# Editing a nanobody against an IS110 family transposase

The target is an IS110 family transposase from Enterobacteriaceae, possibly shown here as a single domain, and the binder is a nanobody.

Target sequence: MTVYIGIDIARRKFDAAELCDGAYRCKTFENTPAGFTALYNWLKADSIPDIHVCLKATGNYGTALATFLYEKNLKVSVVNPARIKGFAASELTRTKTDKADSRLIARFCKAAQPDPWRPVPAPSENFRL

Starting nanobody, numbered sequentially along the chain: EVQLQASGGGFVQPGGSLRLSCAASGATFGYYLMGWFRQAPGKEREFVSAITSGSLETHYYADSVKGRFTISRDNSKNTVYLQMNSLRAEDTATYYCAWIEVGFFGPSKVYWGQGTQVTVSS

The predicted pose of the binder on its target:
């Protein structure tokens, strides 16, 4: 059984939606190392072995969280916002009740099965910013 | 946002050693590298060394400094160090600490500290 997690991230906080067997549970966390640990503990509370986390690639507010989850050996995917927007449009029956984008991202995660992401350290030539 | 305070520069004879320090304050969220660049008069700024912020430490060095310079960090002080050994005249430069924001697909923004002068001469 795989649980799909959609994360909608902002500068100071993020919303997580866990989608399991058609049902959601949702929680908001601080975008800090303490919040990352709180998320991890929240995800592990149900002892579900297969977790797939998806984040929208909006700016860089999510890179620390994505790296933290990767270092915890979770499957992490980072998804282009345009793909999520296109997915939302194709779901003709969804309404404003999905205002927490985290649920939408979780549904996209399950439906699209995006490839895993990993942190990419810059090579020396890329340091010429 | 991010503020960097660099120290430890100075004057040293060839073959000597110096240790640079750079303390970061302000916003330190995100995945980032901290490191050092240098610039001699009339030359372009060049990469020296960097270290990653995650629990898996990765150390980067320019070819010109490998084996002579060592980068390290103390996360409790949010500080990185550059130990410079076997210094040569060509290492003479202003050294800049950098905090390098890493986006999902590579580096995106660099915050710079003030320079500290390193002079290697007889």
């Amino acid at each position: 059984m795989t649980v799909y997690i959609g994360i909608d991230i902002a500068r100071r906080k993020f919303d997580a939606a866990e989608l399991c067997d058609g049902a959601y549970r949702c929680k908001t966390f601080e975008n800090t190392p303490a919040g990352f640990t709180a998320l991890y503990n929240w995800l592990k509370a149900d002892s579900i072995p297969d977790i797939h986390v998806c984040l929208k690639a909006t700016g860089n507010y999510g890179t620390a969280l994505a790296t933290f989850l990767y270092e915890k050996n979770l499957k992490v995917s980072v998804v282009n916002p345009a793909r999520i927007k296109g997915f939302a449009a194709s779901e003709l029956t969804r309404t404003k009740t999905d205002k927490a984008d985290s649920r939408l991202i979780a549904r996209f995660c399950k439906a699209a099965q995006p490839d895993p992401w990993r942190p990419v350290p810059a090579p020396s030539e890329n340091f010429r910013l | 946002e991010v503020q960097l305070q660099a120290s430890g520069g100075g004057f040293v004879q060839p073959g000597g050693s110096l240790r640079l320090s750079c303390a970061a304050s302000g916003a330190t969220f995100g995945y980032y590298l901290m490191g050092w660049f240098r610039q001699a008069p009339g030359k372009e700024r060049e990469f020296v060394s960097a270290i990653t912020s995650g629990s898996l430490e990765t150390h980067y060095y320019a070819d010109s400094v490998k084996g002579r310079f060592t980068i390290s960090r103390d996360n409790s002080k949010n500080t990185v160090y550059l130990q410079m050994n076997s210094l040569r005249a060509e290492d003479t430069a202003t050294y800049y600490c950098a905090w390098i924001e890493v986006g999902f697909f590579g580096p995106s923004k660099v915050y710079w500290g003030q320079g500290t002068q390193v002079t290697v001469s007889s």

Every structure and every outcome below is a computed prediction; nothing here was measured in an assay.

## S108Q

S108 sits in CDR3, where its small polar side chain only just reaches the target's N60. The edit replaces it with glutamine, which is longer and still uncharged. Predicted affinity is essentially unchanged, so the starting nanobody remains the working design. Q108 now forms a hydrogen bond with N60 in the model. That this brings no predicted gain may reflect the cost of taking a polar side chain out of water.

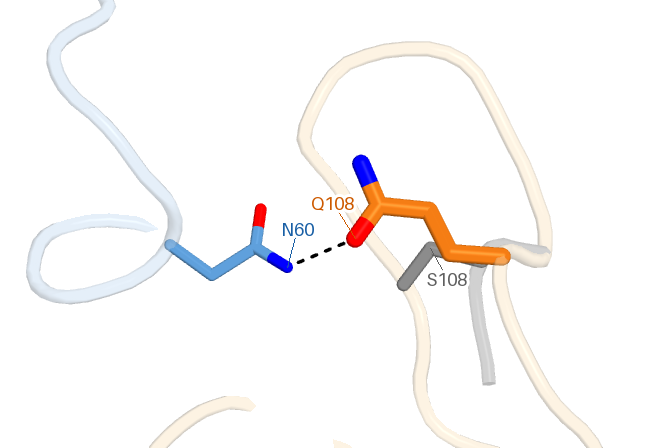
S108Q beside the target's N60, with the old side chain in gray, the new one in orange and the target in blue. Here and below, any dashes link polar atoms that lie close in one sampled model; the text follows the consensus of the predictions, so the two can differ.

## F29V

F29 is in CDR1 and makes only glancing contact with R11 and Y61 of the target. Valine is also nonpolar, but smaller and without the ring. The mutant is predicted to bind better, and V29 is carried forward into the working design. The contacts don't explain this: V29 has no steady contact with the target in this model. At most, the phenylalanine's slight touches seem to have been worth little.

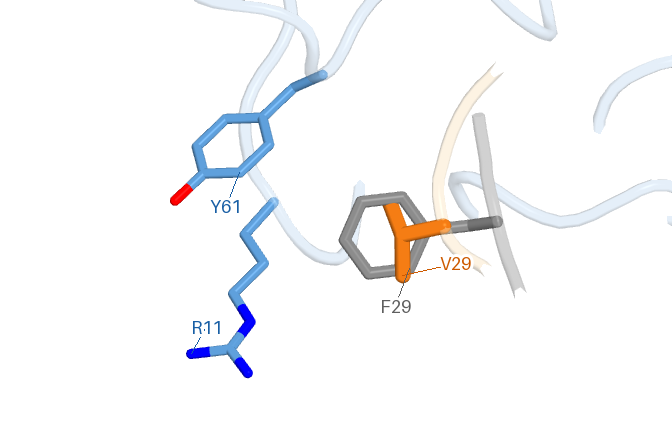
F29V, with R11 and Y61 of the target.

## S108Q again, beside V29

The same CDR3 edit is now made in the new background. Here S108 already forms a hydrogen bond with the target's N60, so glutamine replaces a side chain that is engaged from the outset. The mutant is predicted to bind about as well as the working design, which stays as it was. Q108 also hydrogen-bonds to N60. One polar partner appears to stand in for the other, which would fit the lack of change.

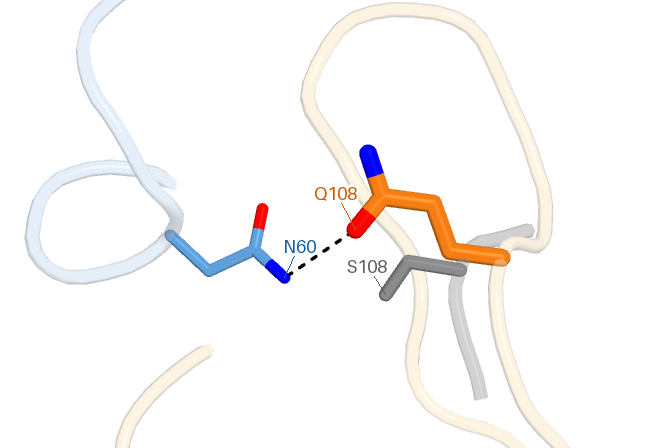
S108Q in the V29 background, with the target's N60.

## S55K

S55, in CDR2, faces the target's E71 and hydrogen-bonds to it through both its backbone and its side chain. Lysine brings a long, positively charged side chain towards that negative residue. The edit is expected to reduce affinity, and S55 is kept. K55 merely grazes E71, and both of the serine's hydrogen bonds are gone. In CDR1, Y31 also loses its backbone hydrogen bond to T63 while gaining contact with P119. Opposite charge alone probably doesn't make up for the lost bonds.

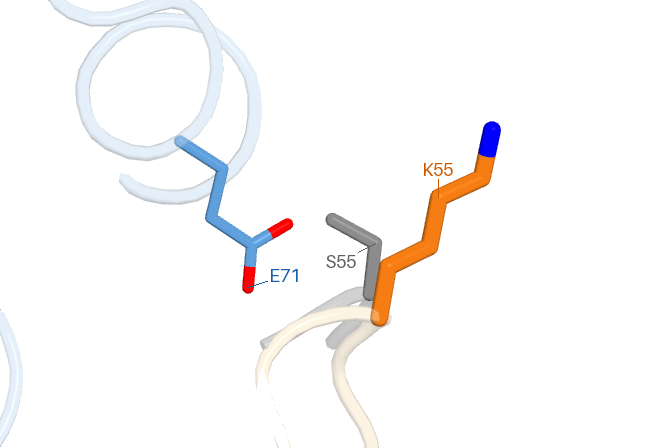
S55K, with the target's E71.

## Y31F/F105I

Two edits come together here. Y31, in CDR1, lies against T63 and T67 of the target and forms a backbone hydrogen bond to T63; phenylalanine keeps its ring but drops the hydroxyl. F105, in CDR3, lightly touches A57, V78 and W117; isoleucine is nonpolar but not aromatic. The mutant is predicted to bind far more weakly, and neither edit is kept. The model doesn't settle on a reliable placement, so there are no new contacts to interpret, and the pair can't show which edit does the harm.

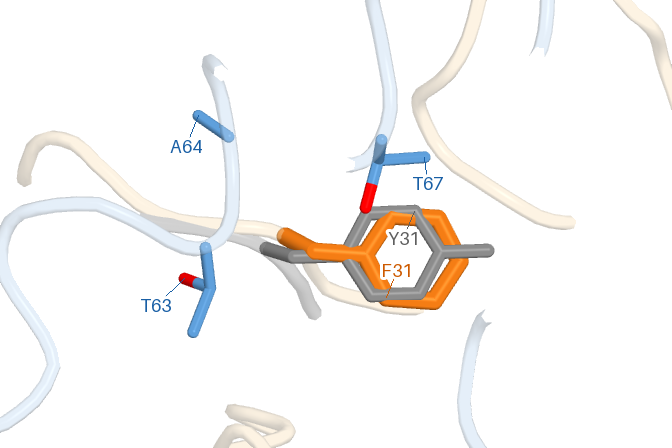
The Y31F half of the double mutant, with T63, A64 and T67 of the target.

## F105L

This edit takes position 105 alone. F105 makes light contact with A57, V78 and W117 of the target, and leucine offers a greasy side chain of more modest size, without a ring. Predicted affinity is lower, so the phenylalanine stays. The mutant's binding pose is too uncertain to read contacts from. Since leucine is also nonpolar, the likeliest loss is the size or aromatic character of the ring.

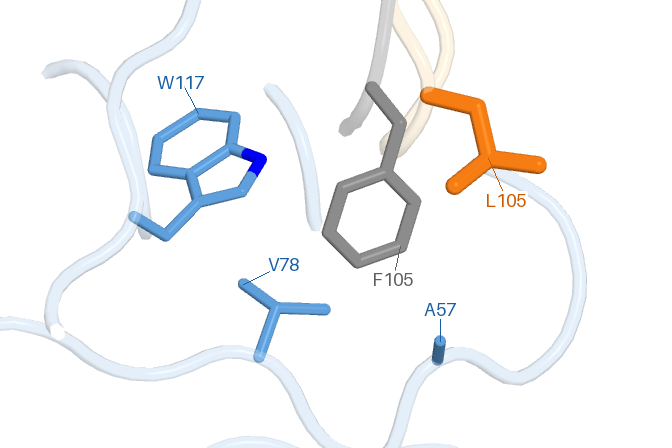
F105L, with A57, V78 and W117 of the target.

## S55R

Position 55 in CDR2 now receives arginine, another long, positively charged residue, in place of the serine that hydrogen-bonds to E71. The mutant is predicted to bind worse, and the working design doesn't change. The model gives no dependable position for R55, so its contacts can't be described. As with lysine, a positive charge facing E71 seems not to be enough by itself.

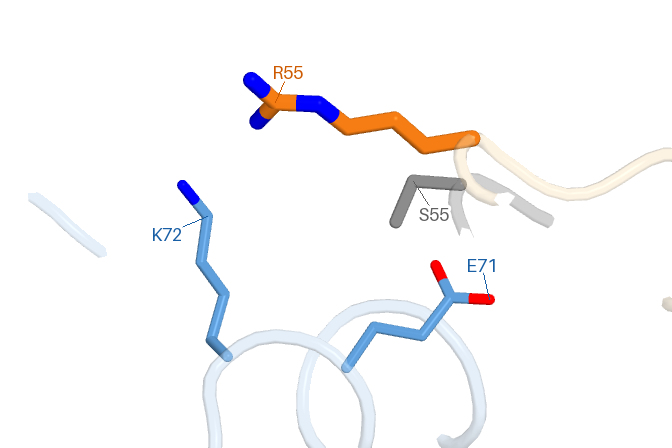
S55R, with E71 and K72 of the target.

## E101G

E101 is a CDR3 residue that just brushes the target's N60. Glycine removes its whole side chain, charge included. The edit is expected to reduce affinity, and E101 is retained. G101 has no steady contact with the target, and nearby S108 loses its hydrogen bond to N60, although the framework residue F37 gains contact with L129. The lost polar contact at N60 may contribute, but E101 itself touched so little that the contacts leave much unexplained.

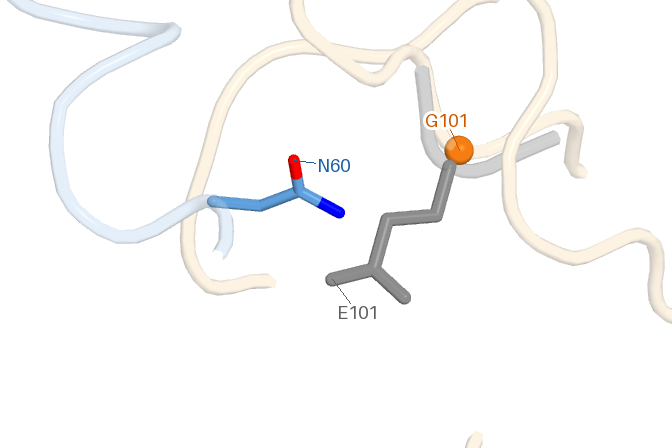
E101G, with the target's N60.

## Y31F/F104I

Y31F returns, this time with an edit at F104. Y31 again starts out against T63 and T67, with its backbone bonded to T63. F104, in CDR3, is among the most buried-looking contacts: its ring lies against A57, G62, T63, V78 and W117, and its backbone hydrogen-bonds to W117. Isoleucine keeps the grease but loses the ring. Predicted affinity falls, and both original residues stay. No trustworthy pose emerges. Losing the aromatic ring at 104 could matter, but Y31F could equally be responsible.

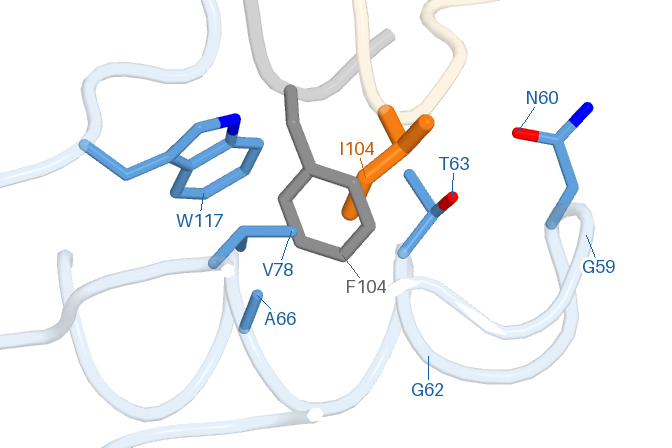
The F104I half of the double mutant, with G59, N60, G62, T63, A66, V78 and W117 of the target.

## L56R

L56, next to S55 in CDR2, rests against the target's E71. Arginine exchanges a nonpolar side chain for a longer, positively charged one. The prediction is a tie, so L56 is kept. The nanobody shifts on the target: R56 hydrogen-bonds to N73 and to the backbone of Y70, and lies against Y70, E71 and N73. Meanwhile Y31 loses its contacts with T63, S108 loses its bond to N60, and Y31, L33 and F37 pick up P119, V120 and L129 respectively. The gains and losses plausibly cancel.

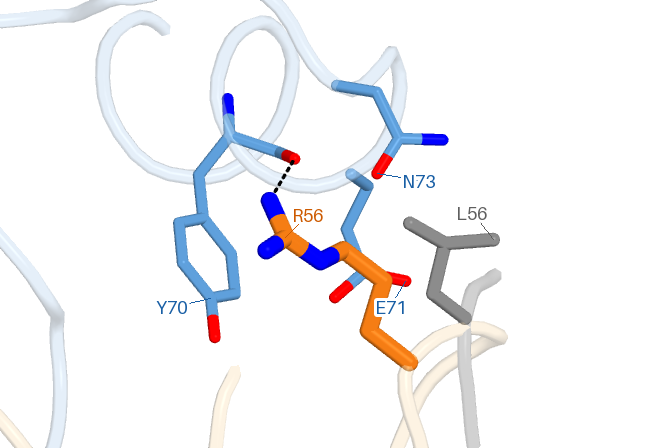
L56R, with Y70, E71 and N73 of the target.

## G30N/S55G

G30, in CDR1, grazes N60, T63 and A64 of the target; asparagine gives it a polar side chain. At the same time S55, still hydrogen-bonded to E71, becomes glycine and loses its side chain. The mutant is predicted to bind more weakly, and neither edit goes forward. N30 does hydrogen-bond to the target's N31, through both that residue's side chain and its backbone, and the nanobody's E101 bonds to N60. Against this, G55 scarcely meets E71, Y31 loses its backbone bond to T63, and the nanobody's D63 comes near E125, a like charge. The losses may outweigh the gains, though the two edits can't be separated.

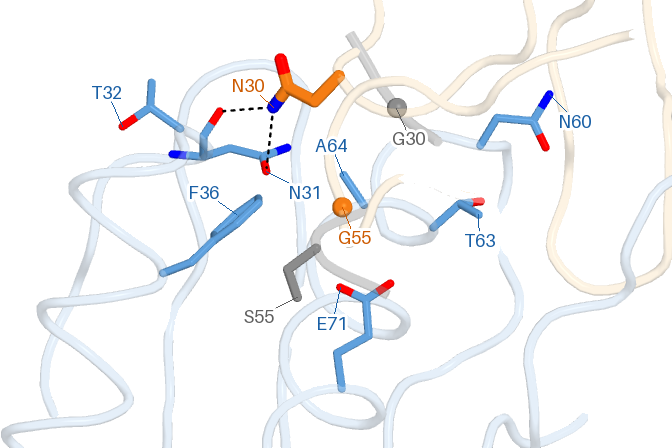
G30N/S55G, with N31, T32, F36, N60, T63, A64 and E71 of the target.

## L56S/F104I

L56, which lies against E71, becomes the small, polar serine, while F104, set among A57, G62, T63, V78 and W117, becomes isoleucine. Affinity is predicted to be far lower, and the working design keeps both residues. The model again offers no reliable pose. Both edits shrink a nonpolar side chain, so reduced greasy contact is a reasonable suspicion, but the share owed to each is unknown.

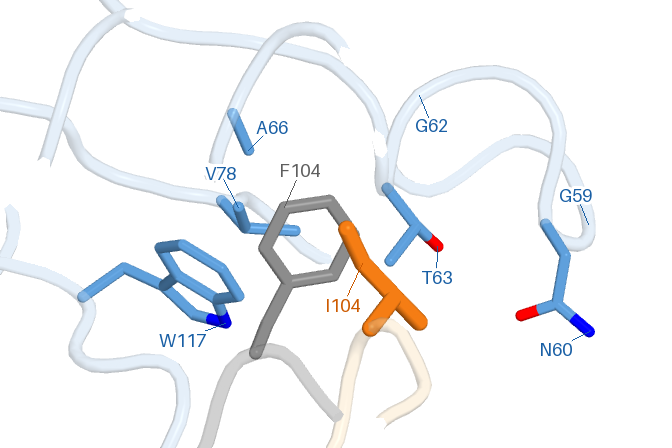
The F104I half of the double mutant, with G59, N60, G62, T63, A66, V78 and W117 of the target.

## L33W

L33 is in CDR1 and has no steady contact with the target in the working design. Tryptophan is much larger, with a broad aromatic surface. The edit is expected to enhance affinity, and W33 joins V29 in the working design. W33 lies against V120, P123 and F127, and V102 in CDR3 also reaches V120. The large aromatic side chain probably covers a nonpolar surface that leucine left open. One feature looks less favorable: the nanobody's D63 now sits against E125, and both are negative.

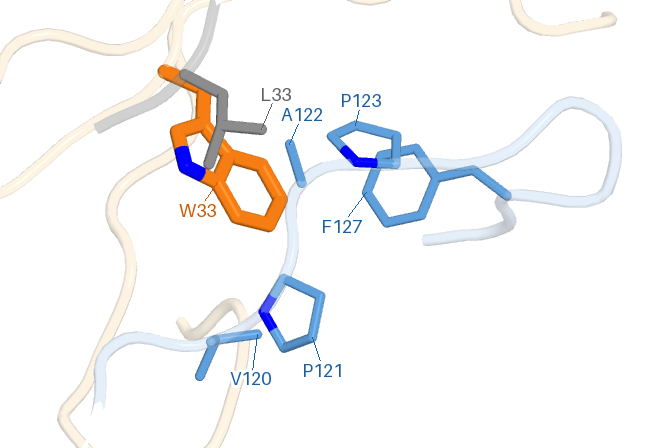
L33W, with V120, P121, A122, P123 and F127 of the target.

## G54K

G54, in CDR2, only grazes the target's E71. Lysine adds a long, positively charged side chain where there was none. The mutant is predicted to bind much worse, so the glycine stays. K54 finds no steady contact with the target, S55 loses its backbone hydrogen bond to E71, and V29 no longer touches Y61. The likeliest reason is size: there may be too little room here for a long side chain.

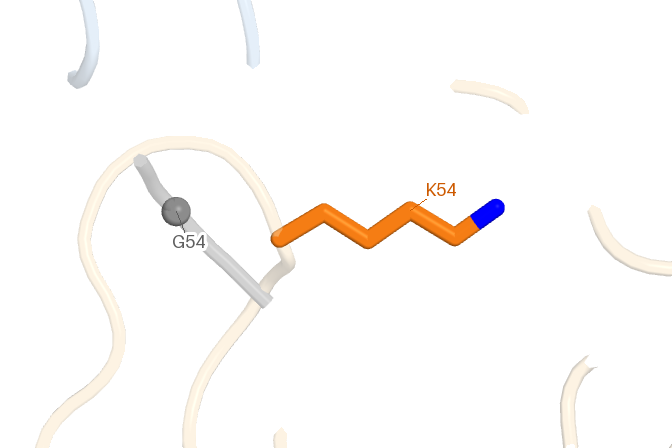
G54K, with the old binder laid onto the new pose; no target residue is close enough to be drawn.

## S55F/P107I

S55 hydrogen-bonds to E71 through its backbone and side chain; phenylalanine replaces its small polar group with a nonpolar ring. In CDR3, P107 rests against the target's F127 and becomes isoleucine, which is nonpolar and more flexible. The pair is predicted to bind far more tightly, and both edits enter the working design. F55 lies against F68, E71 and K72 and keeps the backbone bond to E71. I107 contacts L129 instead of F127, and F105 gains V78. Added nonpolar contact is a likely reason, but the gain can't be divided between the edits.

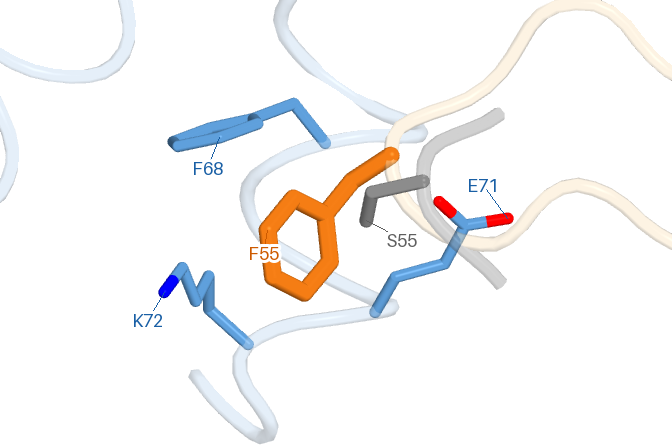
S55F, with F68, E71 and K72 of the target.

## F104L/S108E

F104 still fills the site formed by A57, G62, T63, V78 and W117, and leucine would put a smaller, ringless side chain there. S108, hydrogen-bonded to N60, becomes the negatively charged glutamate. Predicted affinity is lower, and the working design stands. L104 keeps most of its neighbors but loses G62, while its backbone bonds to both T63 and W117. E108 touches N60 without the hydrogen bond. V29, Y31 and I100 also lose contacts, with Y61, T63 and F127. The smaller side chain at 104 may contribute, but neither edit is isolated.

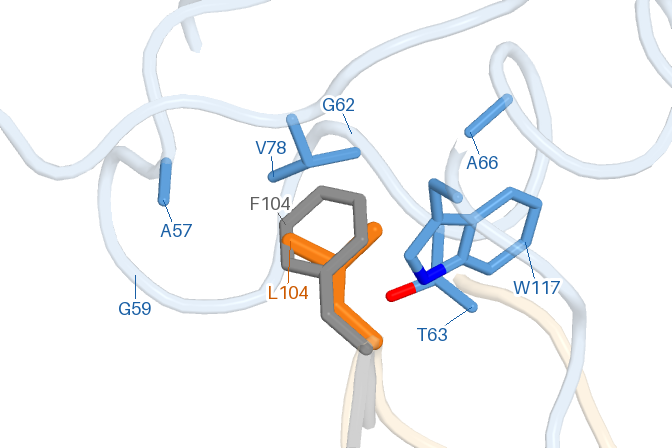
F104L, with A57, G59, G62, T63, A66, V78 and W117 of the target.

## The best design: F29V/L33W/S55F/P107I

The best design overall carries these four edits, and is predicted to bind far better than the starting nanobody.

Final nanobody: EVQLQASGGGFVQPGGSLRLSCAASGATVGYYWMGWFRQAPGKEREFVSAITSGFLETHYYADSVKGRFTISRDNSKNTVYLQMNSLRAEDTATYYCAWIEVGFFGISKVYWGQGTQVTVSS

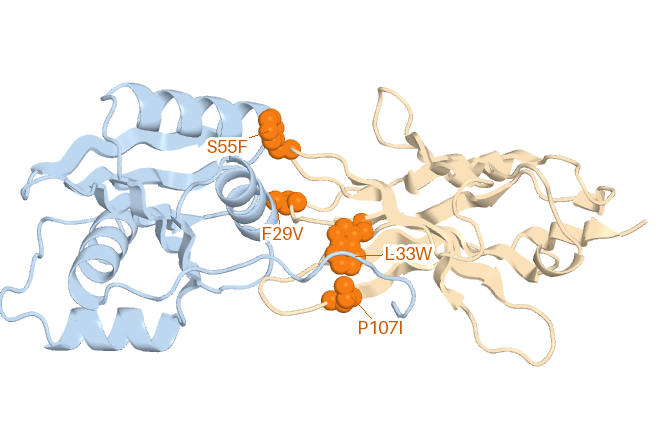
The whole final complex, with the target in pale blue, the binder in pale orange, and the side chains that differ from the start as orange spheres.

## What this target wants from a binder

The predictions favor a largely nonpolar, aromatic interface with a few well-placed polar contacts.

The target's stretch from V120 to L129 takes greasy side chains. W33 covers V120 to P123 and F127, and the case for a large aromatic there is clear because L33W was tried alone. F37, F47, I100, I107, V110 and W112 extend this surface, several of them meeting L129.

The site around A57, T63, V78 and W117 holds F104 and F105. At 105, leucine alone is predicted to be worse, which favors phenylalanine. At 104, isoleucine and leucine appear only in losing pairs, so keeping the ring is sensible but not proven. Y31, beside T63 and T67, is likewise best left alone, since Y31F was never tested by itself.

Near E71, a positive charge isn't the answer at 55: lysine and arginine are both predicted to be worse than serine. Phenylalanine looks promising there, although it arrived with P107I. G54 should stay small, and L56 tolerates arginine without a predicted gain.

At N60, serine or glutamine at 108 serves equally well, and E101 is worth keeping. V29 is preferred to phenylalanine, for reasons the contacts don't settle. E44 forms a salt bridge with the target's R128, which argues for leaving it in place. D63 remains close to E125, so adding more negative charge nearby would be unwise.